The target is a ClTI-1-like trypsin inhibitor from Galeoidea, possibly a single domain of it, and the binder is an antibody Fv.

Target: MGTVRTAPNYSSDEEPDCDDFPDLPVCPMFTKRVCGTDGMTYINRCNLCLYNWLNSAKVKIRYNGFCTKTRGEDEFY

Starting design: VH: DVQLVESGGGLVQPGGSRKLSCSASGFTNNLVTMHWVRQAPEKGLEWVAYISGSGKKKYYADTVKGRFTISRDDPKNTLFLQMTSLRSEDTAMYYCVRMGQTLTGELKVFWGQGTTLTVSS VL: DIVMTQATSSVPVTPGESVSISCRSSKSVLHEYYGIRLYWFLQRPGQSPQLLIYRASNRASGVPDRFSGSGSGTAFTLTISRLEAEDVGVYYCMQSLEFPYTFGAGTKLELK

A model of the two together, with the target as the first chain:
Amino acid sequence: MGTVRTAPNYSSDEEPDCDDFPDLPVCPMFTKRVCGTDGMTYINRCNLCLYNWLNSAKVKIRYNGFCTKTRGEDEFY
Amino acid sequence: DVQLVESGGGLVQPGGSRKLSCSASGFTNNLVTMHWVRQAPEKGLEWVAYISGSGKKKYYADTVKGRFTISRDDPKNTLFLQMTSLRSEDTAMYYCVRMGQTLTGELKVFWGQGTTLTVSS
Amino acid sequence: DIVMTQATSSVPVTPGESVSISCRSSKSVLHEYYGIRLYWFLQRPGQSPQLLIYRASNRASGVPDRFSGSGSGTAFTLTISRLEAEDVGVYYCMQSLEFPYTFGAGTKLELK
Repeated sequence: MGTVRTAPNYSSDEEPDCDDFPDLPVCPMFTKRVCGTDGMTYINRCNLCLYNWLNSAKVKIRYNGFCTKTRGEDEFY
Repeated sequence: DVQLVESGGGLVQPGGSRKLSCSASGFTNNLVTMHWVRQAPEKGLEWVAYISGSGKKKYYADTVKGRFTISRDDPKNTLFLQMTSLRSEDTAMYYCVRMGQTLTGELKVFWGQGTTLTVSS
Repeated sequence: DIVMTQATSSVPVTPGESVSISCRSSKSVLHEYYGIRLYWFLQRPGQSPQLLIYRASNRASGVPDRFSGSGSGTAFTLTISRLEAEDVGVYYCMQSLEFPYTFGAGTKLELK
């Protein structure tokens, strides 16, 4: 009998540190993807901060890279 | 309408302390940088202090580092400058400055009218 | 610190003439992603400063088109074409590339 496995929900989600981008809503156009706690992939940390700015949201960084998990990248606890 | 109003200046003895305030009104967002800029009598502008939108990042001119502390109270739309160990060279008009960009990338910079601090025996 | 130099402290002017004000920085004020971190402010007699130009060449809202900014790297110019009497005051350049932010010493335009 197998167990249902899901991605861990980390309580240590990283604050995006949006003060690094004092020119918001203008963002730099480099690519360094982050996965937000809202399940969305952002092109870089500034664009996550822009989303928060525009929507009065509090999205944090769950992890670096694309949000989508692949079968080979799942980890079990 | 948009307004920045400084207060708390006046006469102070050398070695004394003073807290300047800047009240902001008419602004629709708080994710902007705030600054203190001073101008000594008959002199140019000197940037004094910077505080980030979240209040986490603060920077100071070398001439005031260790003596001045910038802070903000966003619920009250107020900026502060706590000054200690005041010297005669701190005598100046102190301006509150708000810098931010619009969604189209246009820079908006607002200056208050200033408050005068005089450090003298 | 980045030193901002305005070599000319005062320029006597006559309405209708064109005037240029120079500013040099001790190092480049170009940000890789945000562009040139160079600003021009005007302080008219008895008033607070006001923004004229940002990013070296962009006019702030409400600034007449007789004001223009140019330059790159370490050398910058503010040009006022067909100067008007209300354009007198002290002009400051400022950089925001690095802390501490620094101003030039100012260039005063005054009527002859």

The target's site combines helical residues (Cys18 to Asp20, Leu50, Trp53 and Leu54) with loop residues (Phe21 to Val26, Pro28 and Phe30), mixing acidic and hydrophobic side chains.

Numbering is sequential along each chain, and binder residues are marked VH or VL. Each variant is compared with the parent sequence, the best design so far. All structures and effects on binding are computed, not measured.

## Proline at VH 55

VH Gly55, in CDR-H2, only grazes target Asp19. Is the interaction likely to be reinforced by proline in its place?

Prediction: No, likely undermined. The variant cannot be placed reliably on the target. Proline restricts the backbone and lacks an amide hydrogen, either of which may upset this loop.

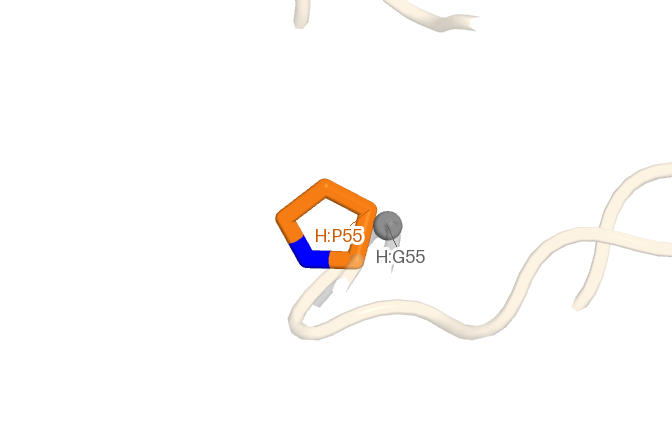
Proline in place of VH Gly55, with the old residue gray and the new orange; target residues, blue in these close-ups, are too distant to appear. The close-ups each come from a single predicted structure, whose polar contacts are dashed; the text follows the consensus of the predictions, so the two can differ.

## Phenylalanine at VH 52

VH Ser52, in CDR-H2, lies against target Asp19 and hydrogen-bonds to it. Is it true that phenylalanine in its place would leave binding unaffected?

Prediction: No, binding would drop. The modelled arrangement is uncertain, but a bulky ring with no hydroxyl is plausibly a poor partner for a carboxylate.

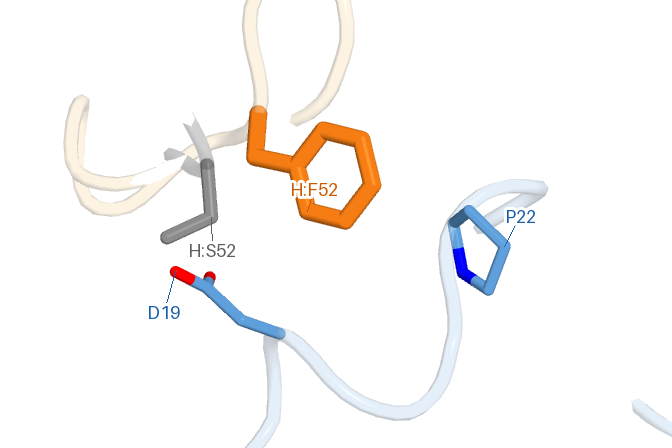
Phenylalanine in place of VH Ser52, with target Asp19 and Pro22.

## Phenylalanine at VH 31

VH Leu31, in CDR-H1, rests on target Trp53. How would you characterise the outcome of phenylalanine in its place?

Prediction: Essentially unchanged binding, so leucine stays. Phenylalanine also rests on Trp53, suggesting that either hydrophobic side chain serves.

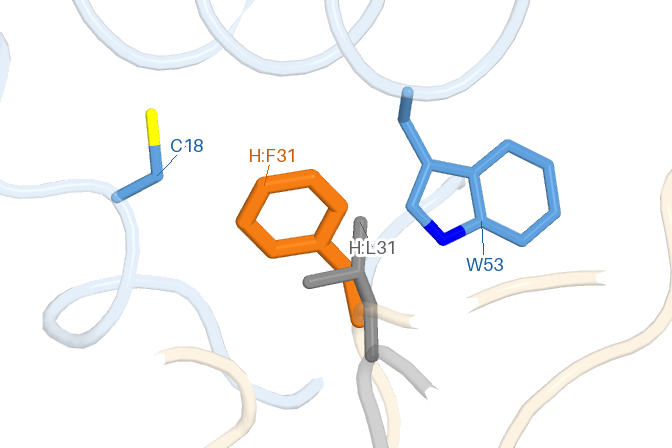
Phenylalanine in place of VH Leu31, with target Cys18 and Trp53.

## Proline at VH 52

What consequence does proline in place of VH Ser52, a hydrogen-bond partner of target Asp19, have for binding?

Prediction: Binding becomes weaker. No dependable structure emerges. Proline is much smaller than phenylalanine but equally unable to donate the bond, so bulk is probably not the whole problem.

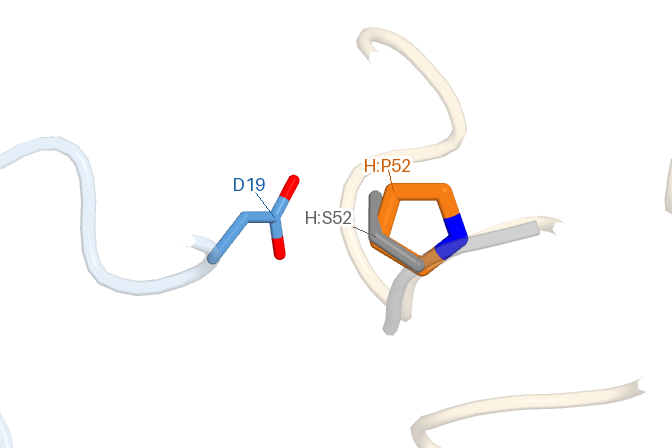
Proline in place of VH Ser52, overlaid on the parent's pose, with target Asp19.

## Methionine at VH 50

VH Tyr50, in CDR-H2, just brushes target Pro22. Is methionine in its place likely to reinforce the interaction?

Prediction: No, likely to undermine it. The variant's placement is uncertain, and so light a contact hardly explains the loss. The ring may help support the neighbouring loops.

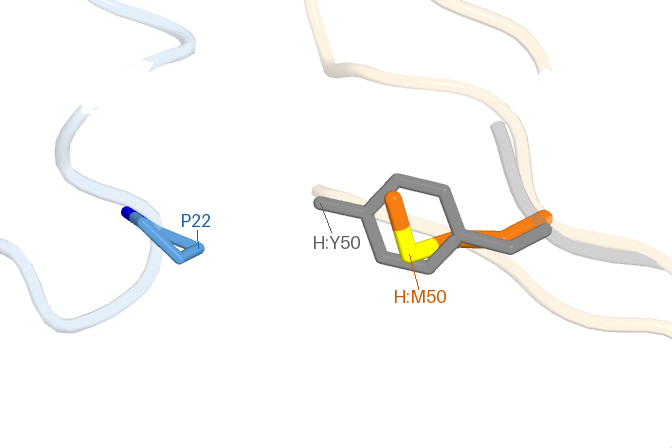
Methionine in place of VH Tyr50, overlaid on the parent's pose, with target Pro22.

## Serine at VH 104

VH Thr104, in CDR-H3, has no lasting contact with the target. Would serine in its place leave binding unaffected?

Prediction: Yes, essentially unaffected, though the modelled complex is unreliable. The lost methyl group probably contributes little, and threonine stays.

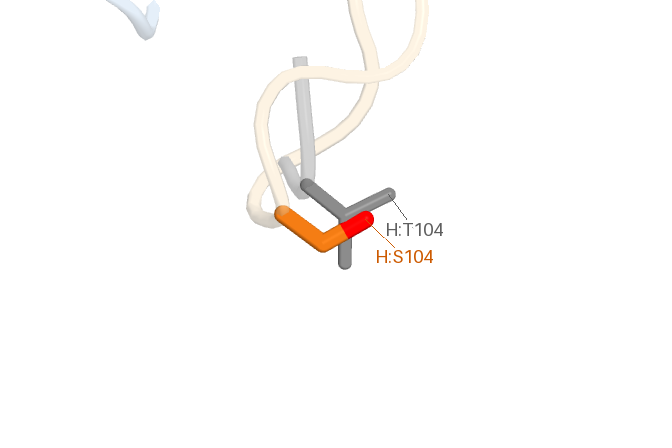
Serine in place of VH Thr104, with no target residue near enough to draw.

## Aspartate at VH 52

How would you characterise the outcome of aspartate in place of VH Ser52, which hydrogen-bonds to target Asp19?

Prediction: Impaired binding. The geometry is again unresolved. Aspartate is small and polar, but it offers no side-chain donor and presumably repels Asp19.

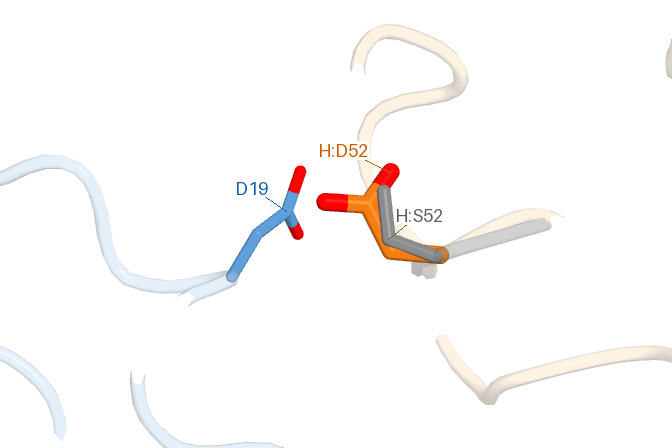
Aspartate in place of VH Ser52, overlaid on the parent's pose, with target Asp19.

## Tyrosine at VH 101

VH Gln101, in CDR-H3, hydrogen-bonds to target Asp23 and touches target Val26. What consequence does tyrosine in its place have?

Prediction: Binding becomes stronger, and this variant becomes the parent sequence. The hydrogen bond goes, but tyrosine lies against both residues, and VL Arg55 gains a salt bridge to Asp23. Broader packing and the new charge pair probably outweigh the loss.

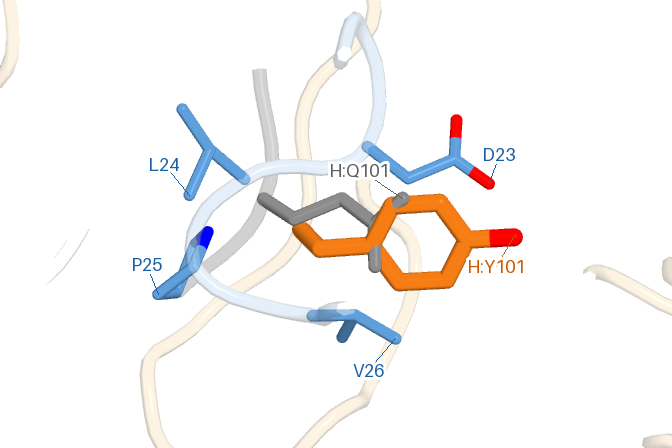
Tyrosine in place of VH Gln101, with target Asp23, Leu24, Pro25 and Val26.

## Aspartate at VH 101

VH Tyr101 now covers target Asp23 and Val26. Is the interaction likely to be reinforced by aspartate in its place?

Prediction: No, likely severely undermined, so tyrosine stays. No trustworthy arrangement is found. Aspartate presumably gives up the ring's packing while bringing negative charge close to Asp23.

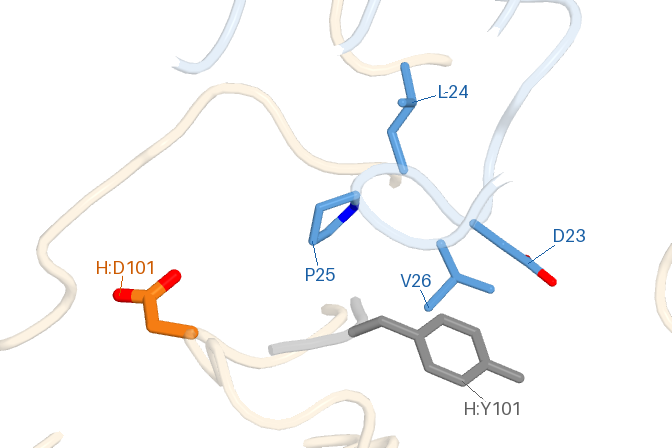
Aspartate in place of VH Tyr101, overlaid on the parent's pose, with target Asp23 through Val26.

## Histidine at VH 53

VH Gly53, in CDR-H2, scarcely reaches target Asp19. Is it true that histidine in its place would leave binding unaffected?

Prediction: No, binding would rise greatly, and the replacement joins Tyr101 in the parent sequence. Histidine hydrogen-bonds to Asp19 and meets target Leu24, while VH Leu31 gains contact with target Leu24 and Pro25. A polar ring seems well suited to this gap between acidic and hydrophobic residues.

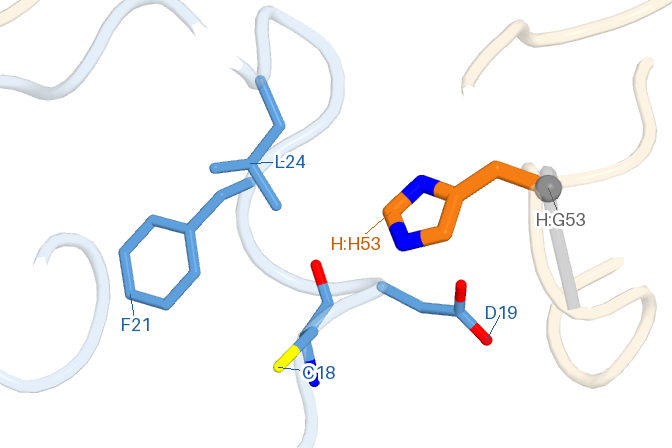
Histidine in place of VH Gly53, with target Cys18, Asp19, Phe21 and Leu24.

## Lysine at VH 30

VH Asn30, in CDR-H1, skims target Trp53. How would you characterise the outcome of lysine in its place?

Prediction: Much the same binding, so asparagine stays. Lysine also only skims Trp53. Positive charge apparently gains little here, however acidic the site is elsewhere.

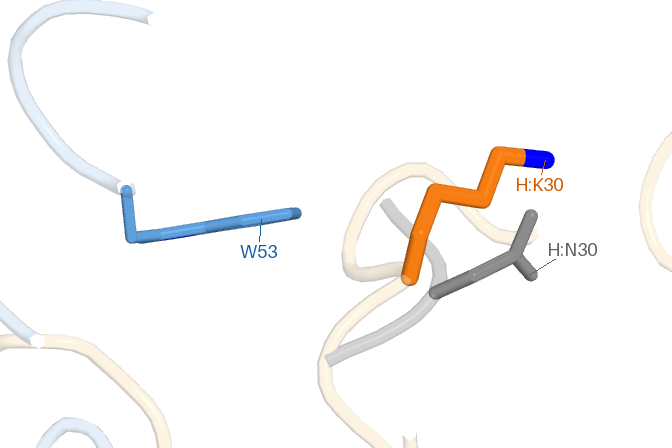
Lysine in place of VH Asn30, with target Trp53.

## Serine at VH 29

In the parent sequence, VH Asn29 of CDR-H1 leans on target Trp53. What consequence does serine in its place have?

Prediction: Hardly any, and asparagine is kept. The shorter serine only just reaches Trp53, which suggests that this contact is dispensable.

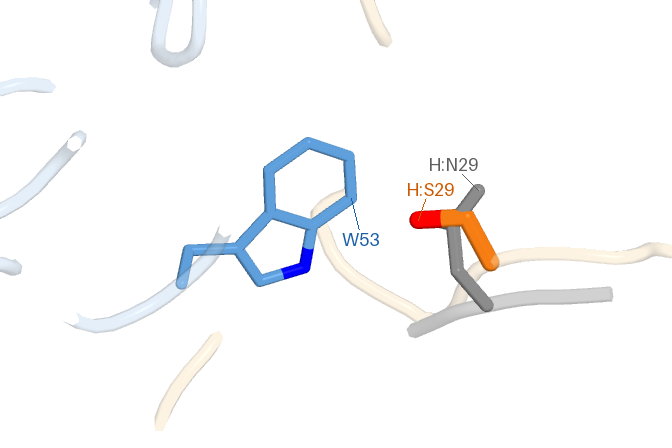
Serine in place of VH Asn29, with target Trp53.

## Phenylalanine at VH 52, beside histidine

VH Ser52 still hydrogen-bonds to target Asp19. With VH His53 and Tyr101 present, is phenylalanine in place of Ser52 likely to reinforce the interaction?

Prediction: No, likely to undermine it again. The ring lies against target Asp19 and Pro22, and the backbones of VH His53, Lys56 and Lys57 gain hydrogen bonds to Asp19. However, serine's bond is lost, as is the contact of VH Thr33 with Pro22. Every replacement tried here removes the hydroxyl, the likeliest common cause.

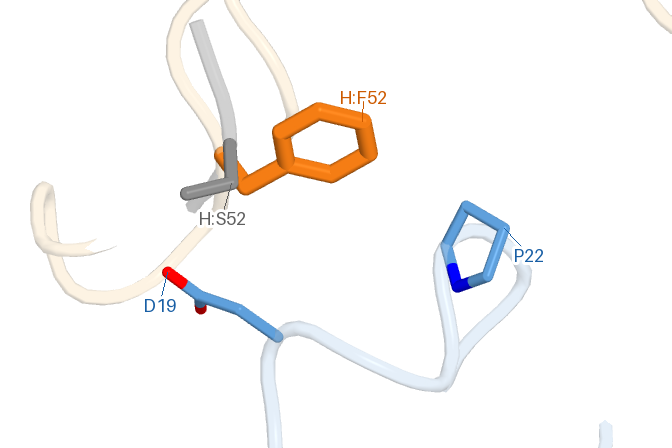
Phenylalanine in place of VH Ser52, with target Asp19 and Pro22.

## Tyrosine at VH 54

VH Ser54, in CDR-H2, hydrogen-bonds to target Asp19 through both side chain and backbone. Would tyrosine in its place leave binding unaffected?

Prediction: No, binding would rise, and the replacement is carried forward. Tyrosine keeps the backbone bond and lies against target Cys18 and Asp19. The backbones of VH His53 and Gly55 gain bonds to Asp19, and His53 also bonds to the backbone of target Leu24. These gains appear to outweigh losing serine's side-chain bond and the contact of VH Thr33 with target Pro22.

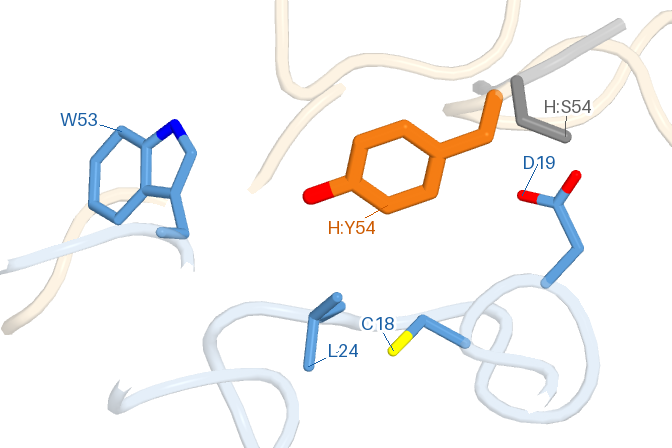
Tyrosine in place of VH Ser54, with target Cys18, Asp19, Leu24 and Trp53.

## Methionine at VL 33

VL Tyr33, in CDR-L1, sits against target Pro28 and Phe30. How would you characterise the outcome of methionine in its place?

Prediction: Roughly unchanged binding, so tyrosine stays. Methionine keeps Pro28 but loses Phe30, suggesting that the latter contact adds little.

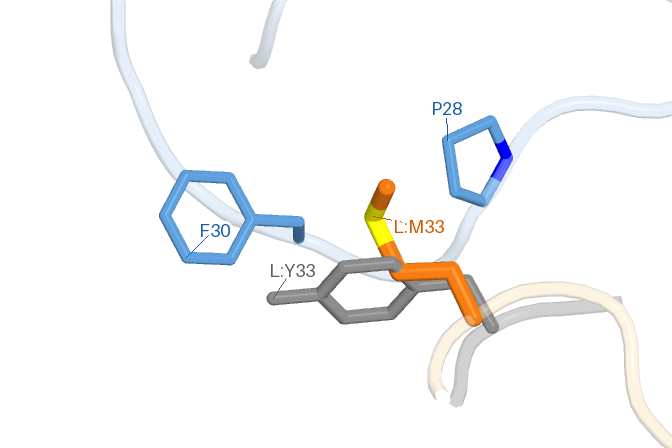
Methionine in place of VL Tyr33, with target Pro28 and Phe30.

## What the predictions favor

The best design carries VH His53, Tyr54 and Tyr101. It is predicted to bind far better than the starting design, with a confidently modelled interface.

Final design: VH: DVQLVESGGGLVQPGGSRKLSCSASGFTNNLVTMHWVRQAPEKGLEWVAYISHYGKKKYYADTVKGRFTISRDDPKNTLFLQMTSLRSEDTAMYYCVRMGYTLTGELKVFWGQGTTLTVSS VL: DIVMTQATSSVPVTPGESVSISCRSSKSVLHEYYGIRLYWFLQRPGQSPQLLIYRASNRASGVPDRFSGSGSGTAFTLTISRLEAEDVGVYYCMQSLEFPYTFGAGTKLELK

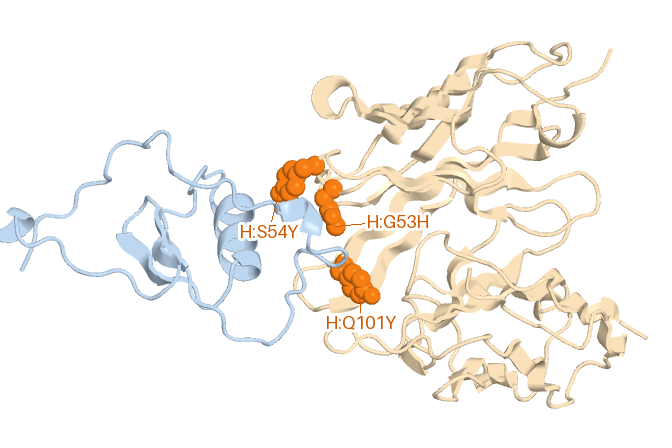
The whole final complex, with the target pale blue, the binder pale orange and side chains that differ from the start as orange spheres.

The predictions favor surrounding target Asp19 with CDR-H2 hydrogen bonds, from a small hydroxyl side chain at VH 52 and the backbone of VH 53 to 56. A polar ring suits VH 53, and an aromatic ring suits VH 54. Nearby, VH Lys57 pairs with target Asp20.

Around target Asp23, they favor tyrosine at VH 101, with VL Tyr34 alongside and VL Arg37 supplying positive charge. Hydrophobic VH Leu31 and Leu103 together cover target Leu24, Pro25, Trp53 and Leu54. VH Lys57 and Leu103 and VL Tyr34 and Arg37 are never varied, so their importance rests on contacts alone.

VH 29, 30, 31 and 104 and VL 33 tolerate the replacements tried, without predicted gain. The predictions argue against acidic side chains at VH 52 or 101, proline at VH 52 or 55, phenylalanine at VH 52, and methionine in place of VH Tyr50.